# Mutating a minibinder against FERM domain-containing protein 4B-like

The target was FERM domain-containing protein 4B-like, from Euteleostomi.

Target sequence: MTEGRLCQVQLLEDRKLELLVQQRLLSYELLDLVSSHFNLKEKEFFGIAFCDDNGQRKWLQMDRRVLEHDFSKKSGPIALNFLVRFYLESITQLKDITTVELFFLNAKSAVYNGIIEVESENVFKLAANALQEAKGDYTR

Starting binder sequence: PPTPEEDLERLRLILRFSREFAALVTSTPAFKSMSPGRQRRIERRLQAQIRDAEREIAAVLRQ

Structure prediction before any mutation:
């Protein structure tokens, strides 16, 4: 495919970004675009998630092209979610107020959607989606 | 590097959000339906984050 695909990125504040994503765009470049929308500096804690044809939620691999992922074959724009991916042991380690606000929005959204992970060691993970499979995988 | 005033602003925001989040989590039907043991584990972790923020604020104020 040489043409771009329409993507909708669900943001943490109940807004969506609609983007025409070209075949060559790398996933970290998409993360950069979304991060700049928030003036977010500590983007290493965030990722962009999608659902595959089996309904499984997966992370975009940052060193791969966005359109190389196995998105659901449903018609319409590709649905993506901007979410917290990596958690610190303590949120006081976050250096920027913007990051703190986004972590809080992410946690509140998950609680309102009824997602509480009772076995998590990190309190803000209590409401996180369990999409991450690989331990410590930050991928480029 | 951040000034002490900038650190305090960030840490006080973290403390406020941590307290608000603890109140939110413990008010949900999902939490209220949990066993007392699970509730205590979750409450300890919520309070640990609050205490960590309080400790960091105290450390900045002592500088």
């Amino acid at each position: 495919m040489t043409e771009g695909r329409l993507c909708q990125v669900q943001l943490l504040e109940d807004r969506k970004l609609e983007l025409l994503v070209q075949q060559r765009l790398l996933s970290y470049e998409l993360l950069d675009l979304v991060s700049s929308h928030f003036n977010l500096k500590e983007k290493e804690f965030f990722g962009i998630a999608f659902c595959d044809d089996n309904g499984q939620r997966k992370w975009l691999q940052m060193d791969r092209r966005v359109l190389e992922h196995d998105f659901s074959k449903k018609s319409g724009p590709i649905a993506l979610n901007f979410l917290v991916r990596f958690y610190l042991e303590s949120i006081t380690q976050l250096k920027d107020i913007t990051t703190v606000e986004l972590f809080f929005l992410n946690a509140k959204s998950a609680v309102y959607n009824g997602i509480i992970e009772v076995e998590s060691e990190n309190v803000f993970k209590l409401a996180a989606n369990a999409l991450q499979e690989a331990k410590g995988d930050y991928t480029r | 590097p951040p000034t002490p005033e900038e650190d305090l602003e960030r840490l006080r925001l973290i403390l406020r959000f941590s307290r608000e989040f603890a109140a939110l989590v413990t008010s949900t039907p999902a939490f209220k339906s949990m066993s007392p043991g699970r509730q205590r584990r979750i409450e300890r972790r919520l309070q640990a984050q609050i205490r960590d923020a309080e400790r960091e604020i105290a450390a900045v104020l002592r500088q």

All structures and binding outcomes described here were computed, not measured in experiments.

## Variant 1: E20->W + L46->F + E56->K

This variant scored below the starting design, which remained the incumbent. Binder L46 and E56, on helix 3, had rested against target V123 and T92 respectively, while E20 on helix 1 grazed target F104. The mutant could not be placed reliably, leaving both added bulk and charge reversal as possible causes.

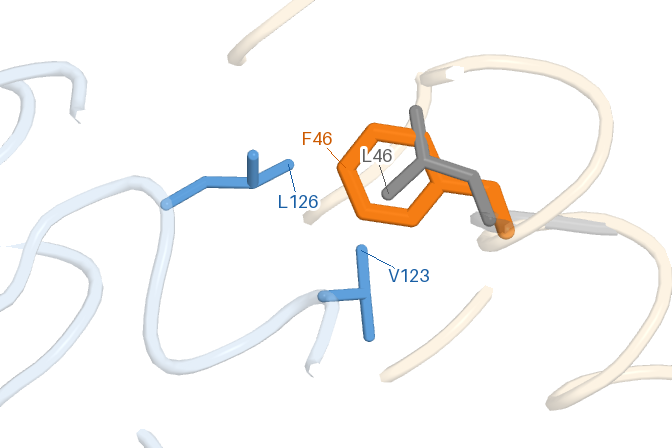
L46->F beside target V123 and L126, with the variant laid onto the earlier pose, the old side chain gray, the new one orange and target residues blue. Here and below, any dashes link polar atoms that lie close in one sampled model; the discussion ignores those that don't recur across predictions.

## Variant 2: F17->W + E20->M + L24->F

Computed binding went down with these helix 1 mutations. Binder F17 had nestled against target V100, E101 and F104, and binder L24 against target K108, V111 and Y112. Larger side chains may have crowded these patches, but the new contacts were uncertain.

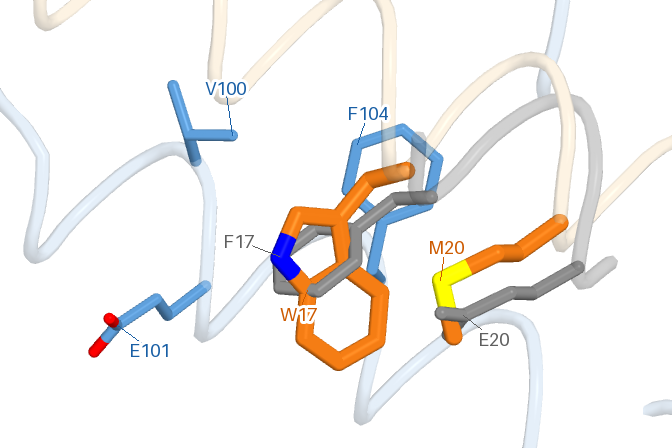
F17->W + E20->M near target V100, E101 and F104.

## Variant 3: F17->L

F17->L was predicted to be tolerated, scoring about level with the incumbent without replacing it. Leucine kept target F104 but lost V100 and E101, while binder F21 gained target K108. An aromatic ring therefore seemed dispensable at position 17.

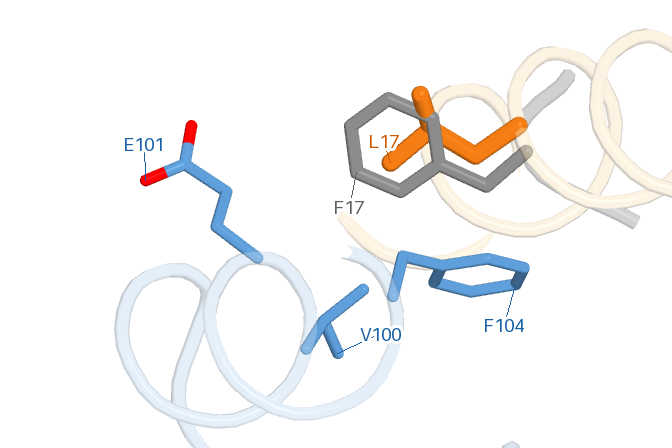
F17->L with target V100, E101 and F104.

## Variant 4: L11->N

The modelled interaction got weaker with L11->N on helix 1. Leucine had leaned on target T92, whereas the asparagine variant found no dependable placement. A polar amide was probably a poorer partner for the threonine's methyl group.

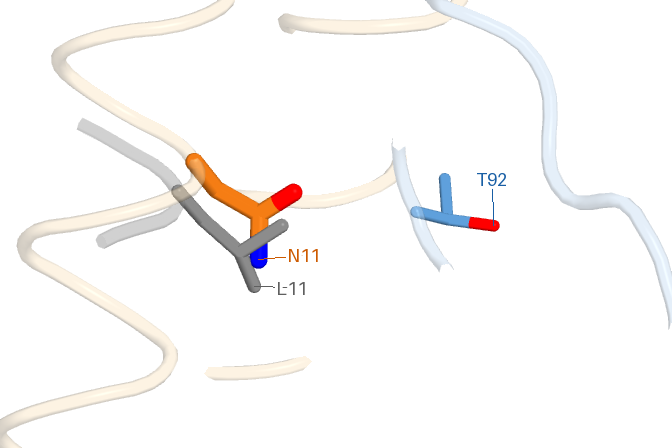
L11->N next to target T92.

## Variant 5: R38->V + R45->G + Q49->D

Computed binding went up, and these helix 3 mutations were carried forward in a new incumbent. Position 38 had no lasting target contact before or after. Glycine gave up R45's packing and backbone hydrogen bond with target S120, and aspartate gave up Q49's contacts with target I91 and V123. Binder D52 also lost its hydrogen bond to target T92.

These losses did not explain the gain. Reduced positive charge may have contributed, but no mutation was tested alone.

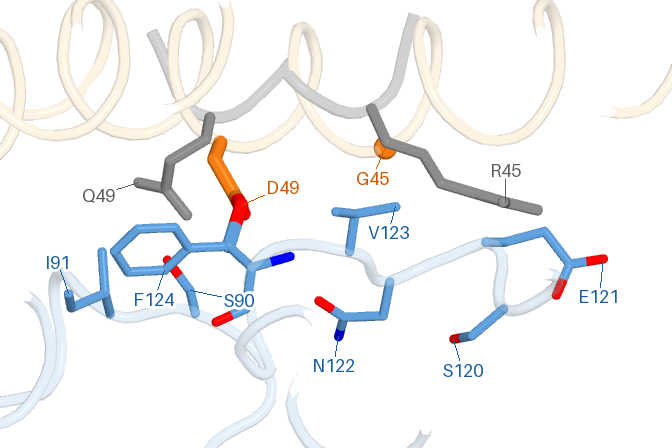
R45->G + Q49->D near target I91, S120 and V123.

## Variant 6: R10->A + G45->Y + D52->Y

This combination scored far below the new incumbent and had no clear binding mode. Binder R10, on helix 1, had hydrogen-bonded to the backbone of target T92 and L94, which alanine's side chain cannot do. Binder D52's hydrogen bond to target S90 was also at risk, while G45 had no steady contact to lose.

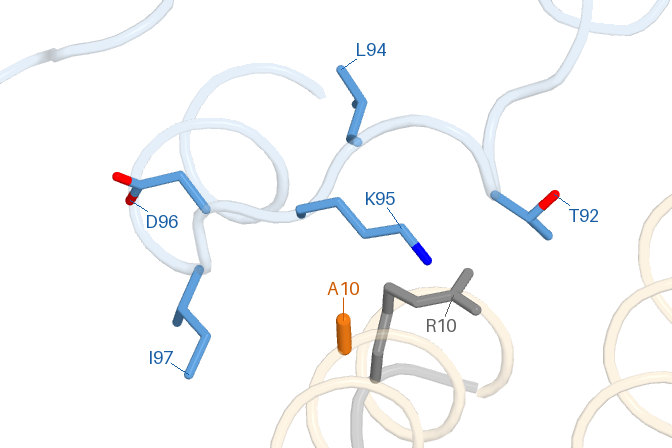
R10->A beside target T92, L94, K95 and I97.

## Variant 7: R10->K + F17->I + I42->F

Together, these mutations were expected to hurt badly, and the complex was left unresolved. Lysine kept binder R10's charge but lacked the guanidinium group that can bridge backbone carbonyls. Isoleucine reshaped the side chain facing target F104, another plausible cost. Binder I42 had not steadily engaged the target in the incumbent.

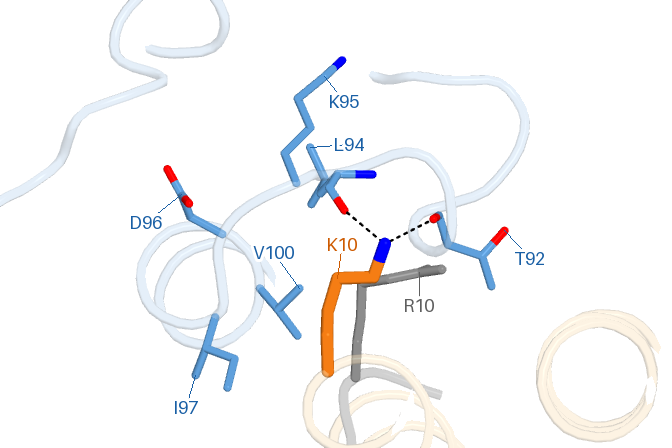
R10->K with target T92, L94, K95 and I97.

## Variant 8: L13->A + L24->I + A53->S

Computed binding fell steeply for this variant. Binder L24 had contacted target V111, whereas L13 had only brushed target I97, V100 and E101, and A53 target T92. Such modest contacts did not readily explain the drop, and no trustworthy arrangement emerged to clarify it.

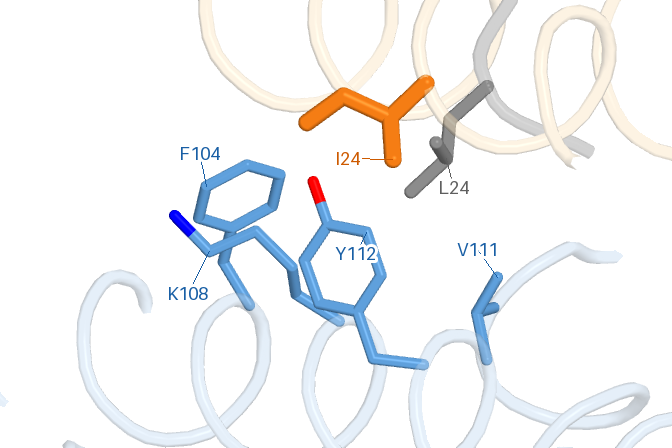
L24->I near target K108, V111 and Y112.

## Variant 9: I14->W + E20->A + L24->E

This trio was predicted to be severely damaging. On helix 1, binder I14 had fitted among target I91, T92 and V100, where tryptophan was possibly too large. L24->E put a charge at the position facing nonpolar target V111, and E20->A shortened a marginal side chain. With the binder's placement uncertain, their effects could not be separated.

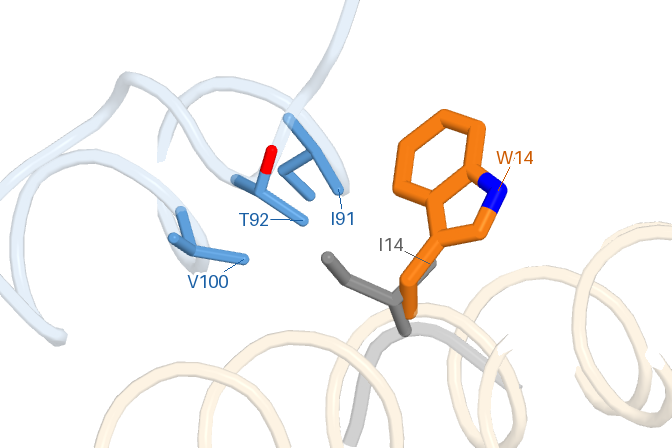
I14->W among target I91, T92 and V100.

## Variant 10: F21->M

F21->M strengthened the modelled interaction and joined the incumbent. On helix 1, phenylalanine had touched target A107, V111 and L126; methionine kept A107 and reached target F104, K108 and F124 instead. Binder E20 also settled against target F104. The flexible, nonpolar chain probably adapted better to this patch in this sequence context.

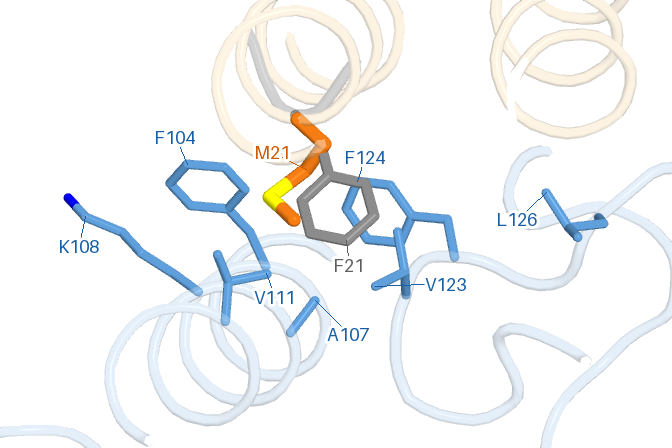
F21->M amid target F104, A107, K108, V111 and F124.

## Variant 11: F17->Y + E20->V + A30->V

These mutations scored far below the M21 incumbent, with no convincing fit to the target. Binder F17 and E20 had both lain against target F104, and A30 on helix 2 had skimmed target I116. Burying tyrosine's hydroxyl, or placing valines in helices, may have been costly.

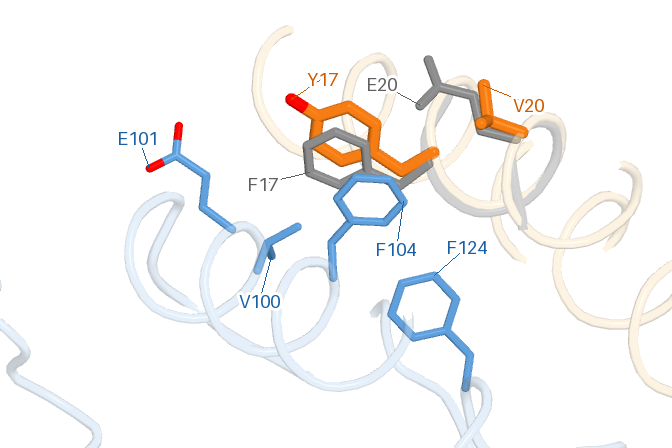
F17->Y + E20->V near target V100, E101 and F104, with the variant laid onto the earlier pose.

## Variant 12: P1->G

P1->G left computed binding essentially unchanged, and the incumbent stayed. Neither residue made steady target contact from the binder's N-terminal loop, consistent with a neutral result.

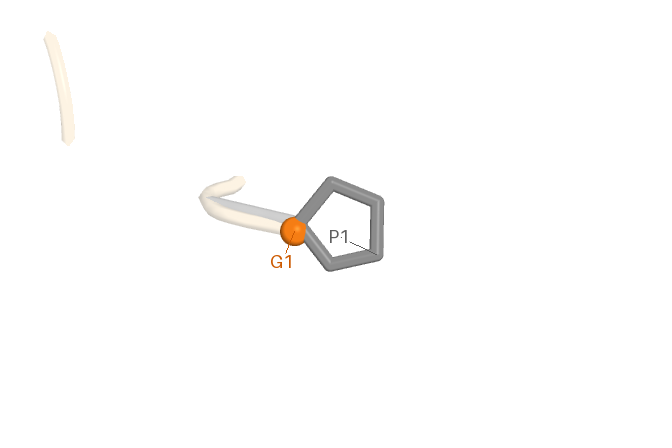
P1->G, with the old binder laid onto the new pose and no target residue close enough to draw.

## Variant 13: R10->L + A48->G + E56->N

The modelled interaction became much weaker here, and its geometry doubtful. Leucine could not reproduce binder R10's hydrogen bonds to the target backbone. E56->N altered a neighbour of target T92, and glycine at position 48, outside the contact surface, may have loosened helix 3.

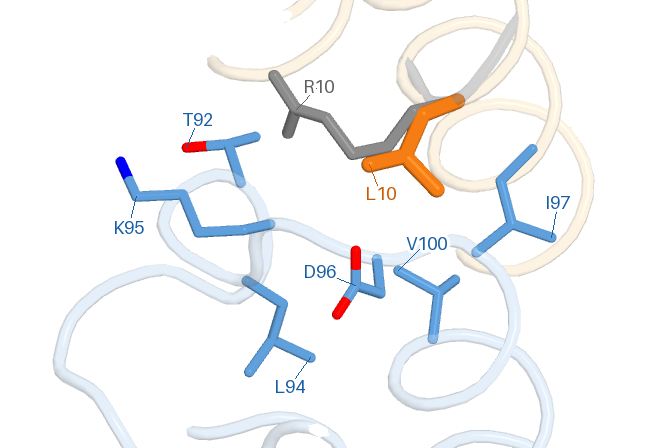
R10->L by target T92, L94 and K95, with the variant laid onto the earlier pose.

## Variant 14: L13->Y + M21->F + R55->E

This set was expected to hurt greatly. Binder L13 had sat against target I97 and V100, while R55 had no regular target partner. Since earlier incumbents had accommodated F21, the bulky tyrosine was a reasonable suspect, though no reliable complex supported that inference.

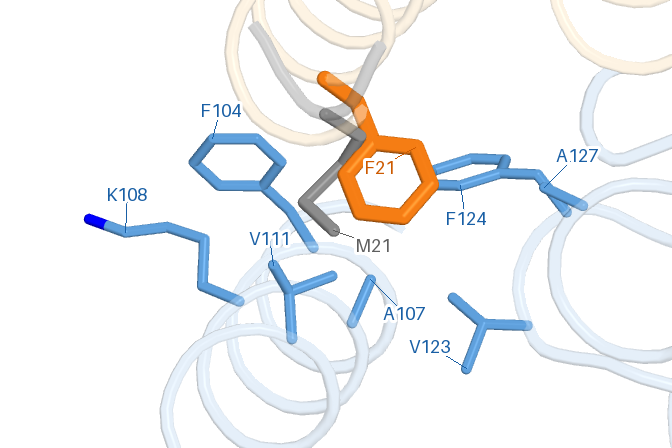
M21->F near target F104, A107, K108 and F124.

## Variant 15: L11->E + F17->Y + L46->F

Computed binding dropped sharply with this combination, leaving the new contacts unknown. It brought charge to the binder position beside target T92, a hydroxyl to the ring beside target F104, and bulk where L46 had grazed target V123. Any of these could have contributed.

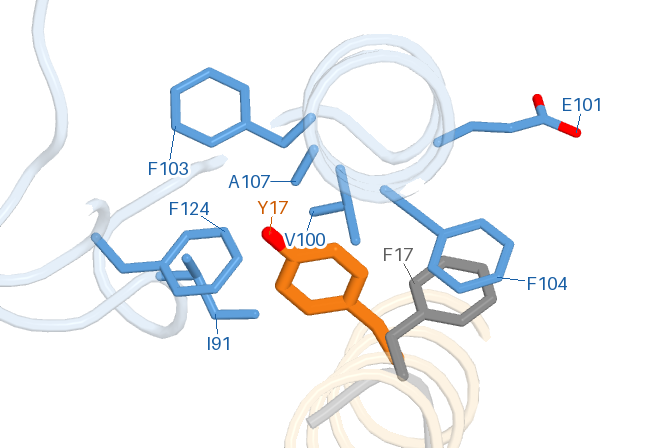
F17->Y with target V100, E101 and F104.

## Variant 16: F17->I

Even alone, F17->I was predicted to be highly damaging. Phenylalanine had covered target V100, E101 and F104, but the mutant had no well-defined placement. Because leucine had been tolerated in the starting design, isoleucine's branching next to the backbone was a likelier problem than loss of the ring.

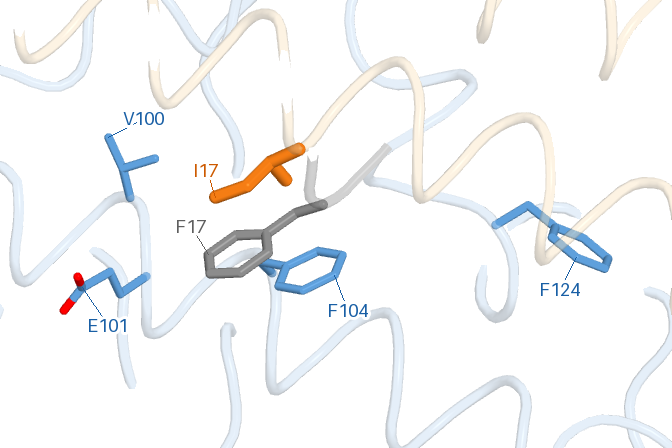
F17->I beside target V100, E101 and F104.

## Variant 17: F17->L + M21->F + R51->E

This variant was predicted to be advantageous and became the incumbent. Binder L17 kept target F104 while releasing V100 and E101. The restored F21 retained target F104, A107 and K108, trading F124 for V111. Binder S18 gained target F104 as E20 lost it, and binder L24 gained target K108. Position 51 stayed without steady contact.

A smaller residue at 17 may have suited the ring one helical turn away, although the charge reversal at 51 could also have mattered.

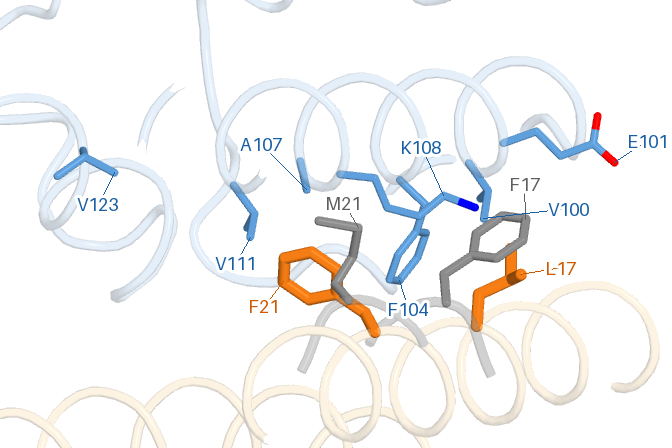
F17->L + M21->F against target F104, A107, K108 and V111.

## Variant 18: L11->T + L13->R + F21->W

These mutations scored far below the incumbent and yielded no credible binding mode. Threonine shortened the binder side chain facing target T92, arginine introduced charge opposite target I97 and V100, and tryptophan may have overfilled the space around target A107.

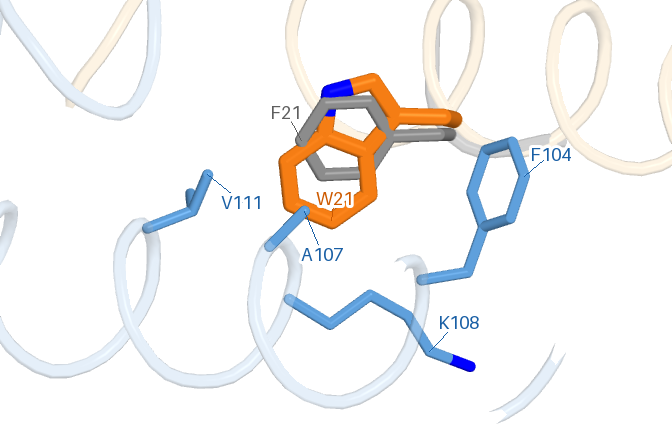
F21->W near target F104, A107, K108 and V111, with the variant laid onto the earlier pose.

## The final design

Variant 17 was the best overall, scoring far above the start with a confidently predicted interface. It carried F17->L + R38->V + R45->G + Q49->D + R51->E.

Final binder sequence: PPTPEEDLERLRLILRLSREFAALVTSTPAFKSMSPGVQRRIERGLQADIEDAEREIAAVLRQ

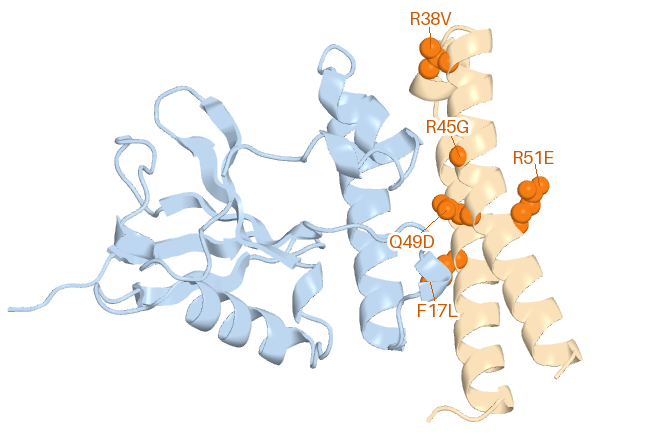
The final complex, with the target pale blue, the binder pale orange and side chains differing from the start as orange spheres.

## What this target wants from a binder

The predictions favored an interface carried by binder helix 1. R10 hydrogen-bonded to the backbone of target T92 and L94, while aliphatic L11, L13 and I14 covered the patch formed by target I91, T92, I97 and V100. Further along, they favored leucine or phenylalanine at 17 against target F104, phenylalanine or methionine at 21 against target A107, and leucine at 24 near target K108.

Binder M34 and I42 added nonpolar contact with target F124, D52 hydrogen-bonded to target S90, and E56 lay against target T92. Both gains involving helix 3 made it more negative, though charge was never isolated as the cause.

The clearest things to avoid were asparagine at 11 and isoleucine at 17, each predicted to hurt alone. Replacing R10, using tyrosine or tryptophan at 17, or adding bulk at 13, 14 or 21 also appeared unfavorable, but was tested only alongside other mutations.